Engineer: How does a small protein hold on to a site that combines an exposed strand edge, greasy patches and scattered charges? The target is the PDZ domain of a probable Do-like serine protease from Buchnera aphidicola.

Target sequence: QMVQFGQVRRGELGIMGMELNSDLAQIMKINSQKGAFVSRVLPNSSAFEAGIKAGDIIISLNRKPISSFSSLRAEIGSLPVATKMELGVFRE

Starting binder, 88 residues: SSKEDIFFLMYMMREAGKDLFKKHGKSYLIDKLDREYKDIEEELKNISEEEELLNRVEGKTIYVFKEVLYAVGKNDLADNLRDMFQGI

Predicted starting complex, target first:
Amino acid sequence: QMVQFGQVRRGELGIMGMELNSDLAQIMKINSQKGAFVSRVLPNSSAFEAGIKAGDIIISLNRKPISSFSSLRAEIGSLPVATKMELGVFRE
Amino acid sequence: SSKEDIFFLMYMMREAGKDLFKKHGKSYLIDKLDREYKDIEEELKNISEEEELLNRVEGKTIYVFKEVLYAVGKNDLADNLRDMFQGI
């Protein structure tokens, strides 16, 4: 499991993600609990430079558990500008 | 490489689609599915702009996977698939 550090402007991470539910996770053979599945990373984005890759599952933000992509977006949106972000990532 | 990341979703959903066809007794559709993905890759290989390539791959991948979901009777999941993708 990889933990990343960095500052990111709100709304410009460069991540496309999927809501995971049990049906879709089973179909795609994703073994993690619910989290924010990363389906794509925009080239040259902050997420790309931080080493986030397609297939990652984001499971925490600043050590707070993340259960869905929607909750990740909401938590990022509530951070003060220039706040460092630490993303907990599950990667096979 | 960035191209490997761009096509990651397509490769993942291609394998998931084949597994769904096998599970639901529809293995006869796997060759058609493989041909569809081959056609998409041939159509897109000439796009040099990475952001355009990314958008086109995503759109085609979602479209093809919805077709698979409909074919195996997962209509609600198919209807909602696009809305499950979000960006930040």
């Amino acid at each position: 499991q990889m933990v990343q550090f960095g500052q990111v402007r709100r709304g410009e991470l460069g991540i496309m993600g999927m809501e995971l539910n049990s049906d879709l996770a089973q179909i795609m053979k994703i073994n993690s609990q619910k989290g924010a599945f990363v389906s794509r990373v925009l080239p040259n984005s902050s997420a790309f430079e931080a080493g986030i890759k397609a297939g990652d599952i984001i499971i925490s933000l600043n050590r707070k558990p993340i259960s869905s992509f929607s909750s990740l977006r909401a938590e990022i949106g509530s951070l003060p500008v220039a706040t460092k972000m630490e993303l907990g990532v599950f990667r096979e | 490489s960035s191209k490997e990341d761009i096509f990651f979703l397509m490769y993942m959903m291609r394998e998931a689609g084949k597994d769904l066809f096998k599970k639901h007794g529809k293995s006869y559709l796997i060759d058609k599915l493989d041909r569809e993905y081959k056609d998409i890759e041939e159509e897109l290989k000439n796009i040099s702009e990475e952001e355009e390539l990314l958008n086109r791959v995503e759109g085609k991948t979602i479209y093809v996977f919805k077709e698979v979901l409909y074919a195996v009777g997962k209509n609600d999941l198919a209807d909602n698939l696009r809305d499950m993708f979000q960006g930040i």

Analyst: It has to satisfy backbone hydrogen bonds and cover nonpolar surface without stranding a charge. Here the binder's tail pairs with a target strand, while its helices lie against the neighbouring surface. Every structure and effect we discuss is computed by structure prediction, and none is measured.

Engineer: The starting binder is our reference. What about swapping its methionine 84 to glutamate, glutamine 86 to aspartate and glycine 87 to glutamate?

Analyst: The set is predicted to be harmless, and the reference stays. Glu84 loses its hold on the target's Glu19 and Leu24, but Asp86 forms a salt bridge with target Arg73 and Glu87 rests on target Met16. Gains may offset losses.

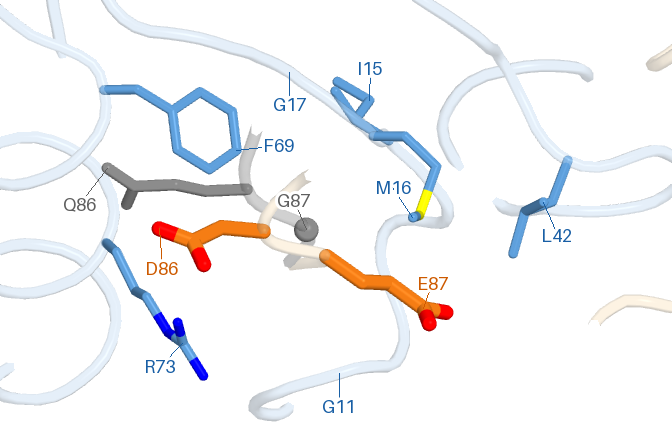
Glutamine 86 to aspartate and glycine 87 to glutamate near target Met16 and Arg73, with old side chains gray, new ones orange and target residues blue. Each close-up shows one of several predicted models, with close polar atoms joined by dashes; the text counts only contacts that most of the models share.

Engineer: And aspartate 5 to phenylalanine, glutamine 86 to leucine and isoleucine 88 to tryptophan?

Analyst: Predicted affinity falls sharply. Leu86 cannot make glutamine's side-chain hydrogen bonds to the target's Ser70 and Arg73. Trp88 keeps its backbone pairing but no longer packs against target Ile15 and Leu72, perhaps being too bulky. Phe5 adds packing, evidently without compensating.

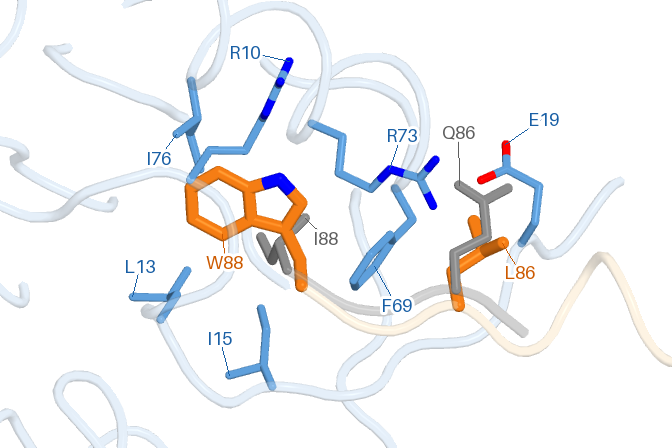
Isoleucine 88 to tryptophan and glutamine 86 to leucine beside target Ile15, Phe69 and Arg73.

Engineer: What about glutamate 51 to arginine, methionine 84 to arginine and glycine 87 to serine?

Analyst: The modelled interface improves, and this candidate becomes the reference. Arg51, on the third helix, pairs with the target's Glu12. Arg84, just before the tail strand, gives up target Leu24 but adds a hydrogen bond to the backbone of Glu19. Ser87 adds contact with target Met16. Any of the three could be responsible.

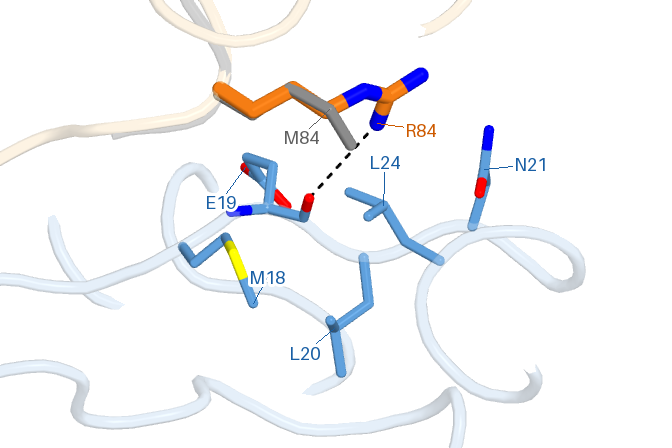
Methionine 84 to arginine near target Glu19, Asn21 and Leu24.

Engineer: Glutamate 58 to glycine, with phenylalanine 85 to methionine?

Analyst: That comes out far behind in the prediction. Gly58 leaves the target's Arg40 and may loosen its own helix. Met85 sits on target Met16, whereas the ring sat on Met18, and neighbouring Arg84 loses its hydrogen bonds to target Glu19.

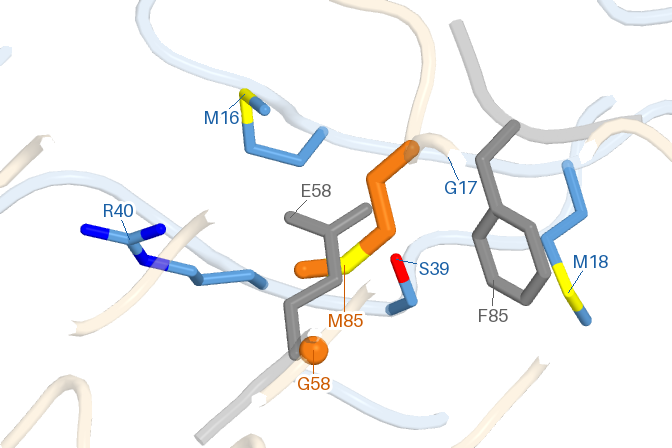
Phenylalanine 85 to methionine and glutamate 58 to glycine near target Met16, Met18 and Arg40.

Engineer: How about methionine 10 to glutamine, asparagine 55 to phenylalanine and glutamine 86 to phenylalanine?

Analyst: They are predicted to be very harmful, leaving the binder's placement uncertain. Only Gln86 had steady contacts, including hydrogen bonds to the target's Glu19, Ser70 and Arg73. Phenylalanine's side chain cannot supply those, though the other swaps could disturb the fold.

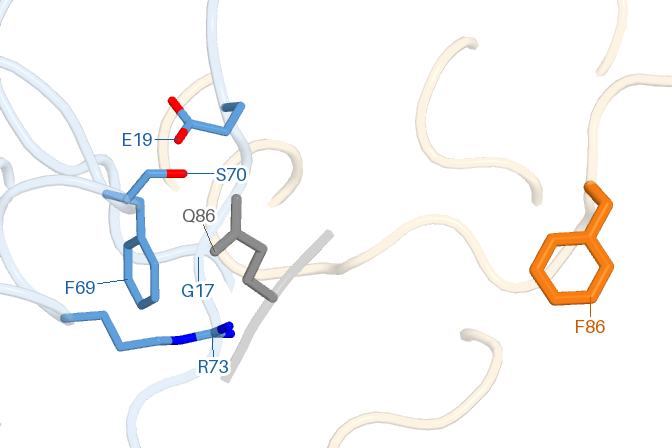
Glutamine 86 to phenylalanine, laid onto the earlier design's pose, near target Glu19, Ser70 and Arg73.

Engineer: Leucine 9 to alanine and serine 87 to arginine?

Analyst: Predicted affinity holds about level, so the reference stands. Leu9, on the first helix, only grazed the target and had little to lose. Arg87 brushes several target residues but loses serine's backbone bond to Arg73, suggesting some latitude at this position.

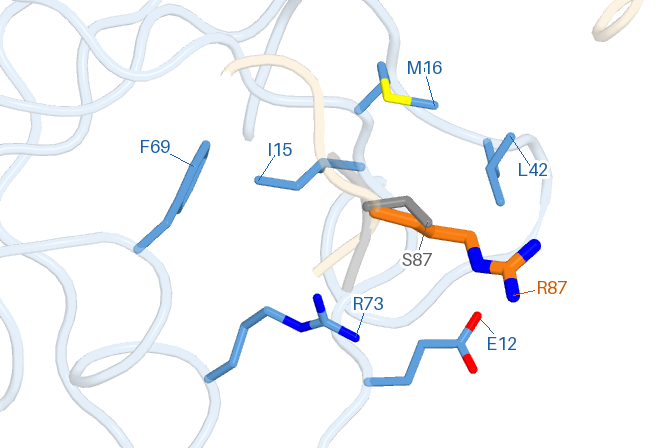
Serine 87 to arginine near target Glu12, Met16 and Arg73.

Engineer: Take isoleucine 6 to methionine, phenylalanine 65 to alanine and glutamine 86 to glutamate.

Analyst: The modelled interface deteriorates badly, and no reliable binding arrangement emerges. Phe65 covered the target's Met28, which alanine is probably too short to do. Glu86 could repel target Glu19, but aspartate was tolerated here in another combination, so charge alone is a doubtful explanation.

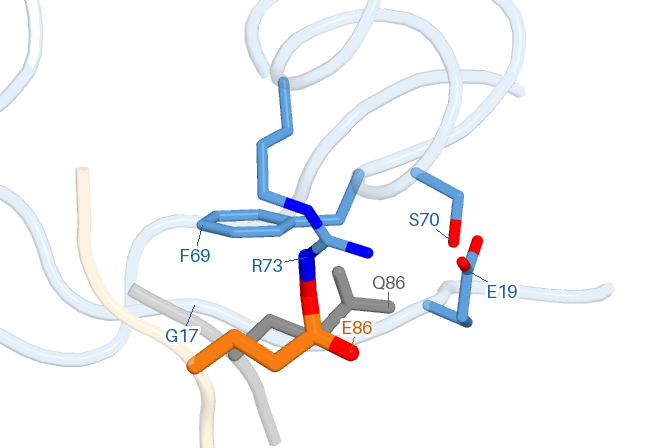
Glutamine 86 to glutamate near target Glu19, Ser70 and Arg73.

Engineer: Aspartate 5 to tryptophan, phenylalanine 7 to tyrosine and asparagine 55 to methionine?

Analyst: This candidate comes out behind in the prediction. Asp5 hardly reached the target, whereas Trp5 lies against its Arg40 and Pro43. Positions 7 and 55 make no lasting contact before or after, so the contacts don't explain the loss.

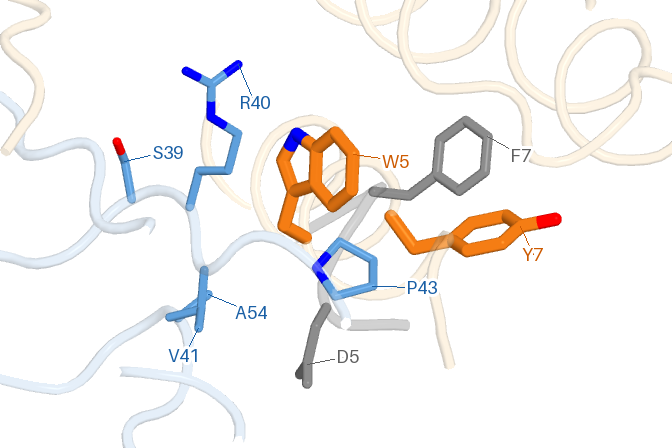
Aspartate 5 to tryptophan and phenylalanine 7 to tyrosine, with target Arg40 and Pro43.

Engineer: What happens with isoleucine 6 to leucine, arginine 84 to methionine and serine 87 to glycine?

Analyst: Predicted affinity falls. Met84 regains the target's Leu24 but drops the extra hydrogen bond to Glu19, and Gly87 loses its hold on target Met16 and Arg73. Position 6 stays marginal. This suggests that Arg84, Ser87 or both contributed to the earlier gain.

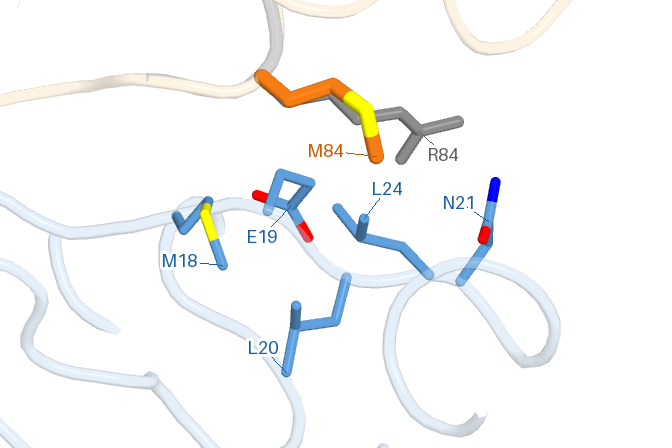
Arginine 84 to methionine near target Glu19, Leu20 and Leu24.

Engineer: And arginine 84 to lysine with phenylalanine 85 to arginine?

Analyst: The pair is predicted to be harmful. Lys84 keeps the charge but none of arginine's steady contacts. Arg85 trades the target's Met18 for Met16 and brings a positive charge close to target Arg40, where repulsion is plausible.

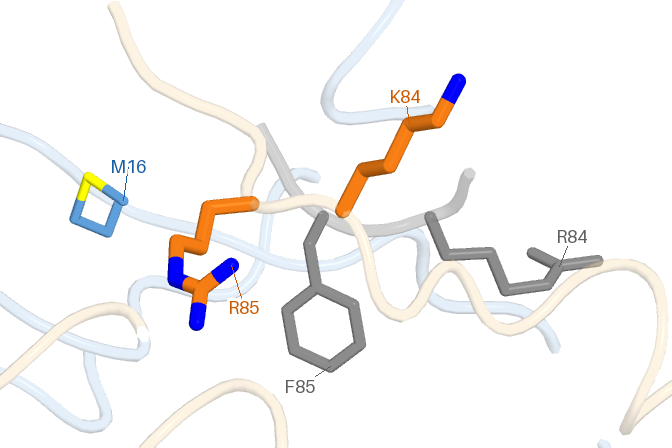
Arginine 84 to lysine and phenylalanine 85 to arginine, with the old binder laid onto the new pose and target Met16 drawn.

Engineer: Leucine 9 to alanine, alanine 16 to valine and isoleucine 88 to alanine?

Analyst: Predicted affinity drops steeply. Ala88 keeps its backbone bonds but loses side-chain packing with the target's Leu13, Ile15 and Leu72, probably leaving that pocket underfilled. Val16 still touches target Ile27 and Met28, yet the binder's Met12 and Met13 both lose Met28.

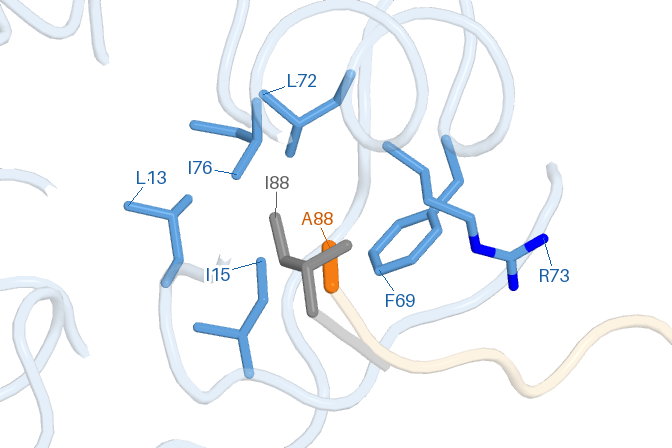
Isoleucine 88 to alanine among target Leu13, Ile15, Phe69 and Leu72.

Engineer: Serine 2 to glutamate and glutamate 52 to lysine?

Analyst: These are predicted to be helpful, and the candidate becomes the reference. Ser2 had no stable contact, while Glu2 forms a salt bridge with the target's Arg40 and packs against Pro43. That is the likelier cause, although Lys52, which stays clear of the target, could act indirectly. Binder Arg51 loses its bridge to target Glu12, so that pairing looks dispensable.

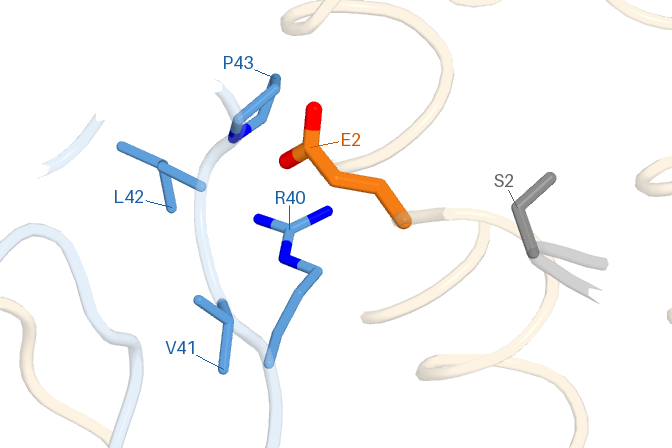
Serine 2 to glutamate near target Arg40 and Pro43, with the old binder laid onto the new pose.

Engineer: What of leucine 20 to isoleucine, valine 57 to proline and serine 87 to glycine?

Analyst: They put the candidate far behind in the prediction, with its position on the target unresolved. Leu20 had packed against target Ile27, and Ser87 against Met16. Val57 made no steady contact, but proline there may break the third helix.

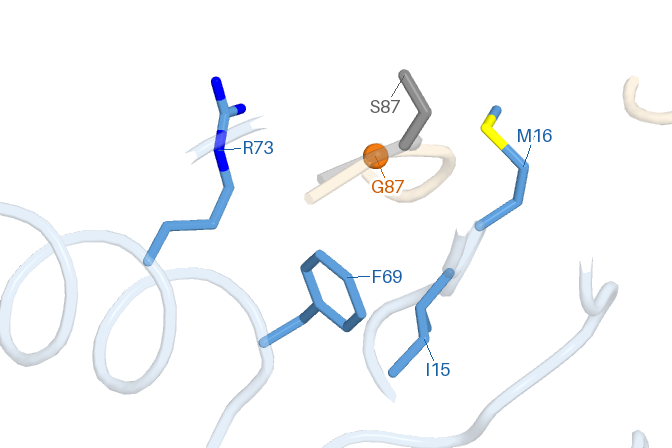
Serine 87 to glycine near target Met16 and Arg73.

Engineer: Leucine 9 to glutamate, alanine 16 to isoleucine and isoleucine 88 to valine?

Analyst: The modelled interface deteriorates severely. Val88 is just one carbon smaller, yet loses packing with the target's Leu13, Ile15 and Leu72. Ile16 keeps alanine's partners and Glu9 remains peripheral, but binder Met12 comes away from target Met28 and Ile30. Both the tail and the first helix may be suffering.

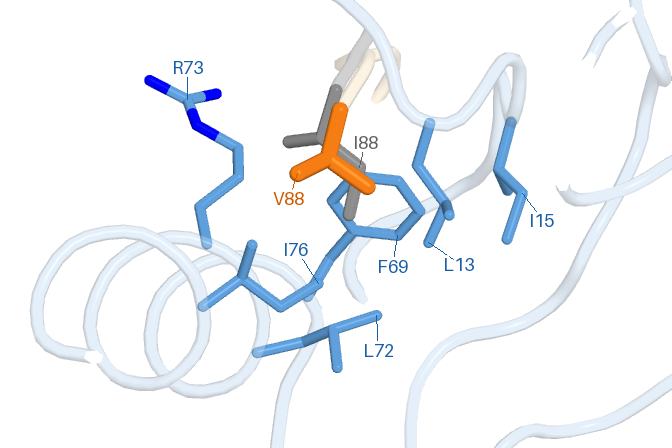
Isoleucine 88 to valine among target Leu13, Ile15, Leu72 and Ile76.

Engineer: Arginine 51 to threonine and lysine 74 to methionine?

Analyst: Together they are predicted to be harmless, and the reference is unchanged. Thr51 leaves the target's Leu42. Met74, in a loop, gives up the salt bridge to target Asp23 but still covers Ile27. Neither lost contact appears essential.

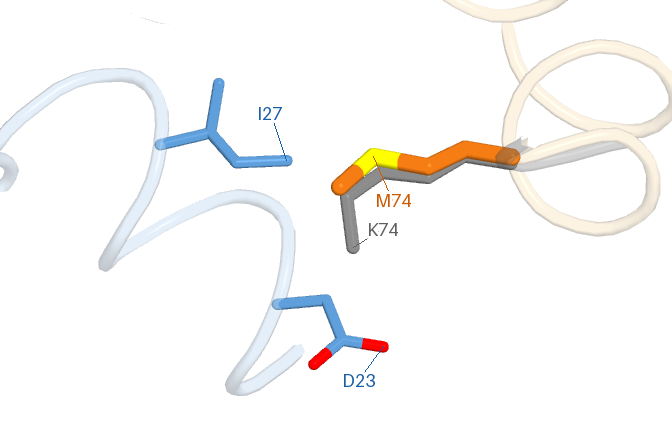
Lysine 74 to methionine beside target Asp23 and Ile27.

Engineer: How about aspartate 19 to tryptophan, leucine 77 to tyrosine and phenylalanine 85 to tyrosine?

Analyst: Predicted affinity falls a long way. Trp19 trades a salt bridge with the target's Lys29 for packing on Ile27, and Tyr77 loses target Leu24. Tyr85 moves from target Met18 to Met16, as methionine and arginine did, and position 84 again loses its bonds to target Glu19. Phenylalanine may help seat this whole stretch.

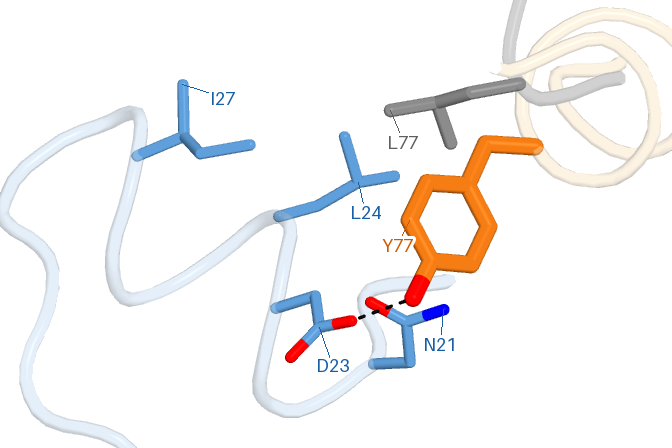
Leucine 77 to tyrosine near target Asn21, Asp23 and Leu24.

Engineer: And leucine 9 to phenylalanine, aspartate 19 to asparagine and isoleucine 88 to alanine?

Analyst: The modelled interface deteriorates. Phe9 gains the target's Phe37, but neutral Asn19 cannot keep the salt bridge to Lys29, and Ala88 loses packing with target Leu13 and Leu72. An underfilled pocket is again a plausible contributor.

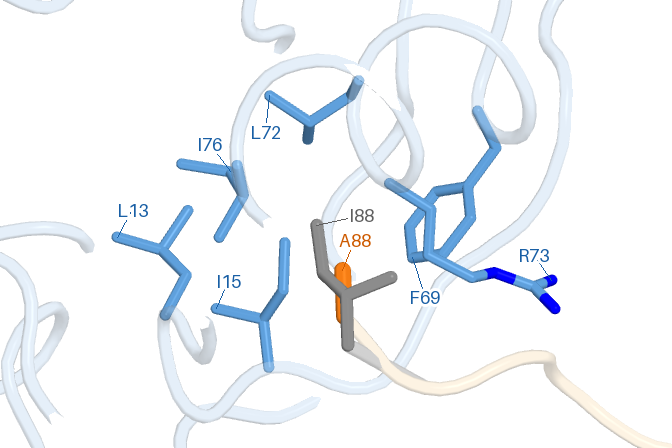
Isoleucine 88 to alanine near target Leu13, Ile15 and Leu72.

Engineer: Which design is best overall?

Analyst: The one carrying Glu2, Arg51, Lys52, Arg84 and Ser87. It comes out far ahead of the start in the prediction, with a confidently modelled interface.

Its sequence: SEKEDIFFLMYMMREAGKDLFKKHGKSYLIDKLDREYKDIEEELKNISEERKLLNRVEGKTIYVFKEVLYAVGKNDLADNLRDRFQSI

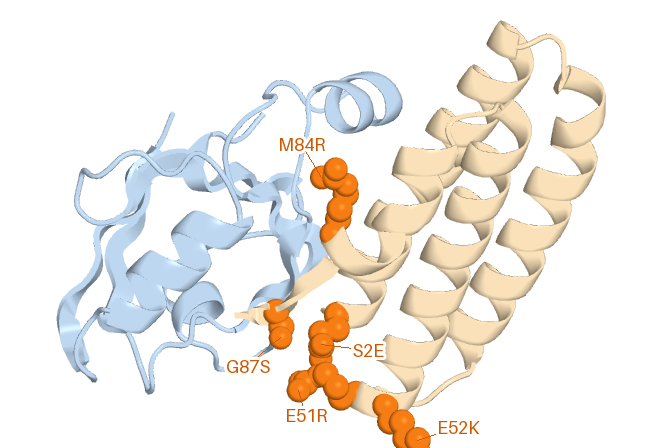
The whole final complex, with the target pale blue, the binder pale orange and side chains that differ from the start as orange spheres.

Engineer: So what does this target want from a binder?

Analyst: The predictions favor a tail that pairs with the target's strand and ends in Ile88, filling the pocket of target Leu13, Ile15, Phe69 and Leu72. Along that tail they favor Phe85 on target Met18, a polar residue at 86 that can engage target Arg73, and Arg84 with Ser87, though 87 looks more permissive.

On the helices, they favor nonpolar cover for the target's Leu24, Ile27 and Met28, supplied by the binder's Met12, Met13, Ala16, Leu20, Phe65 and Leu77. Acidic groups suit target Arg40 and Lys29, as with binder Glu2, Glu58 and Asp19.

They disfavor resizing Ile88, replacing Phe85, making 86 nonpolar, enlarging Ala16, and putting glycine or proline in the third helix. Since the swaps always come in groups, each preference is an inference, firmest where the pattern recurs.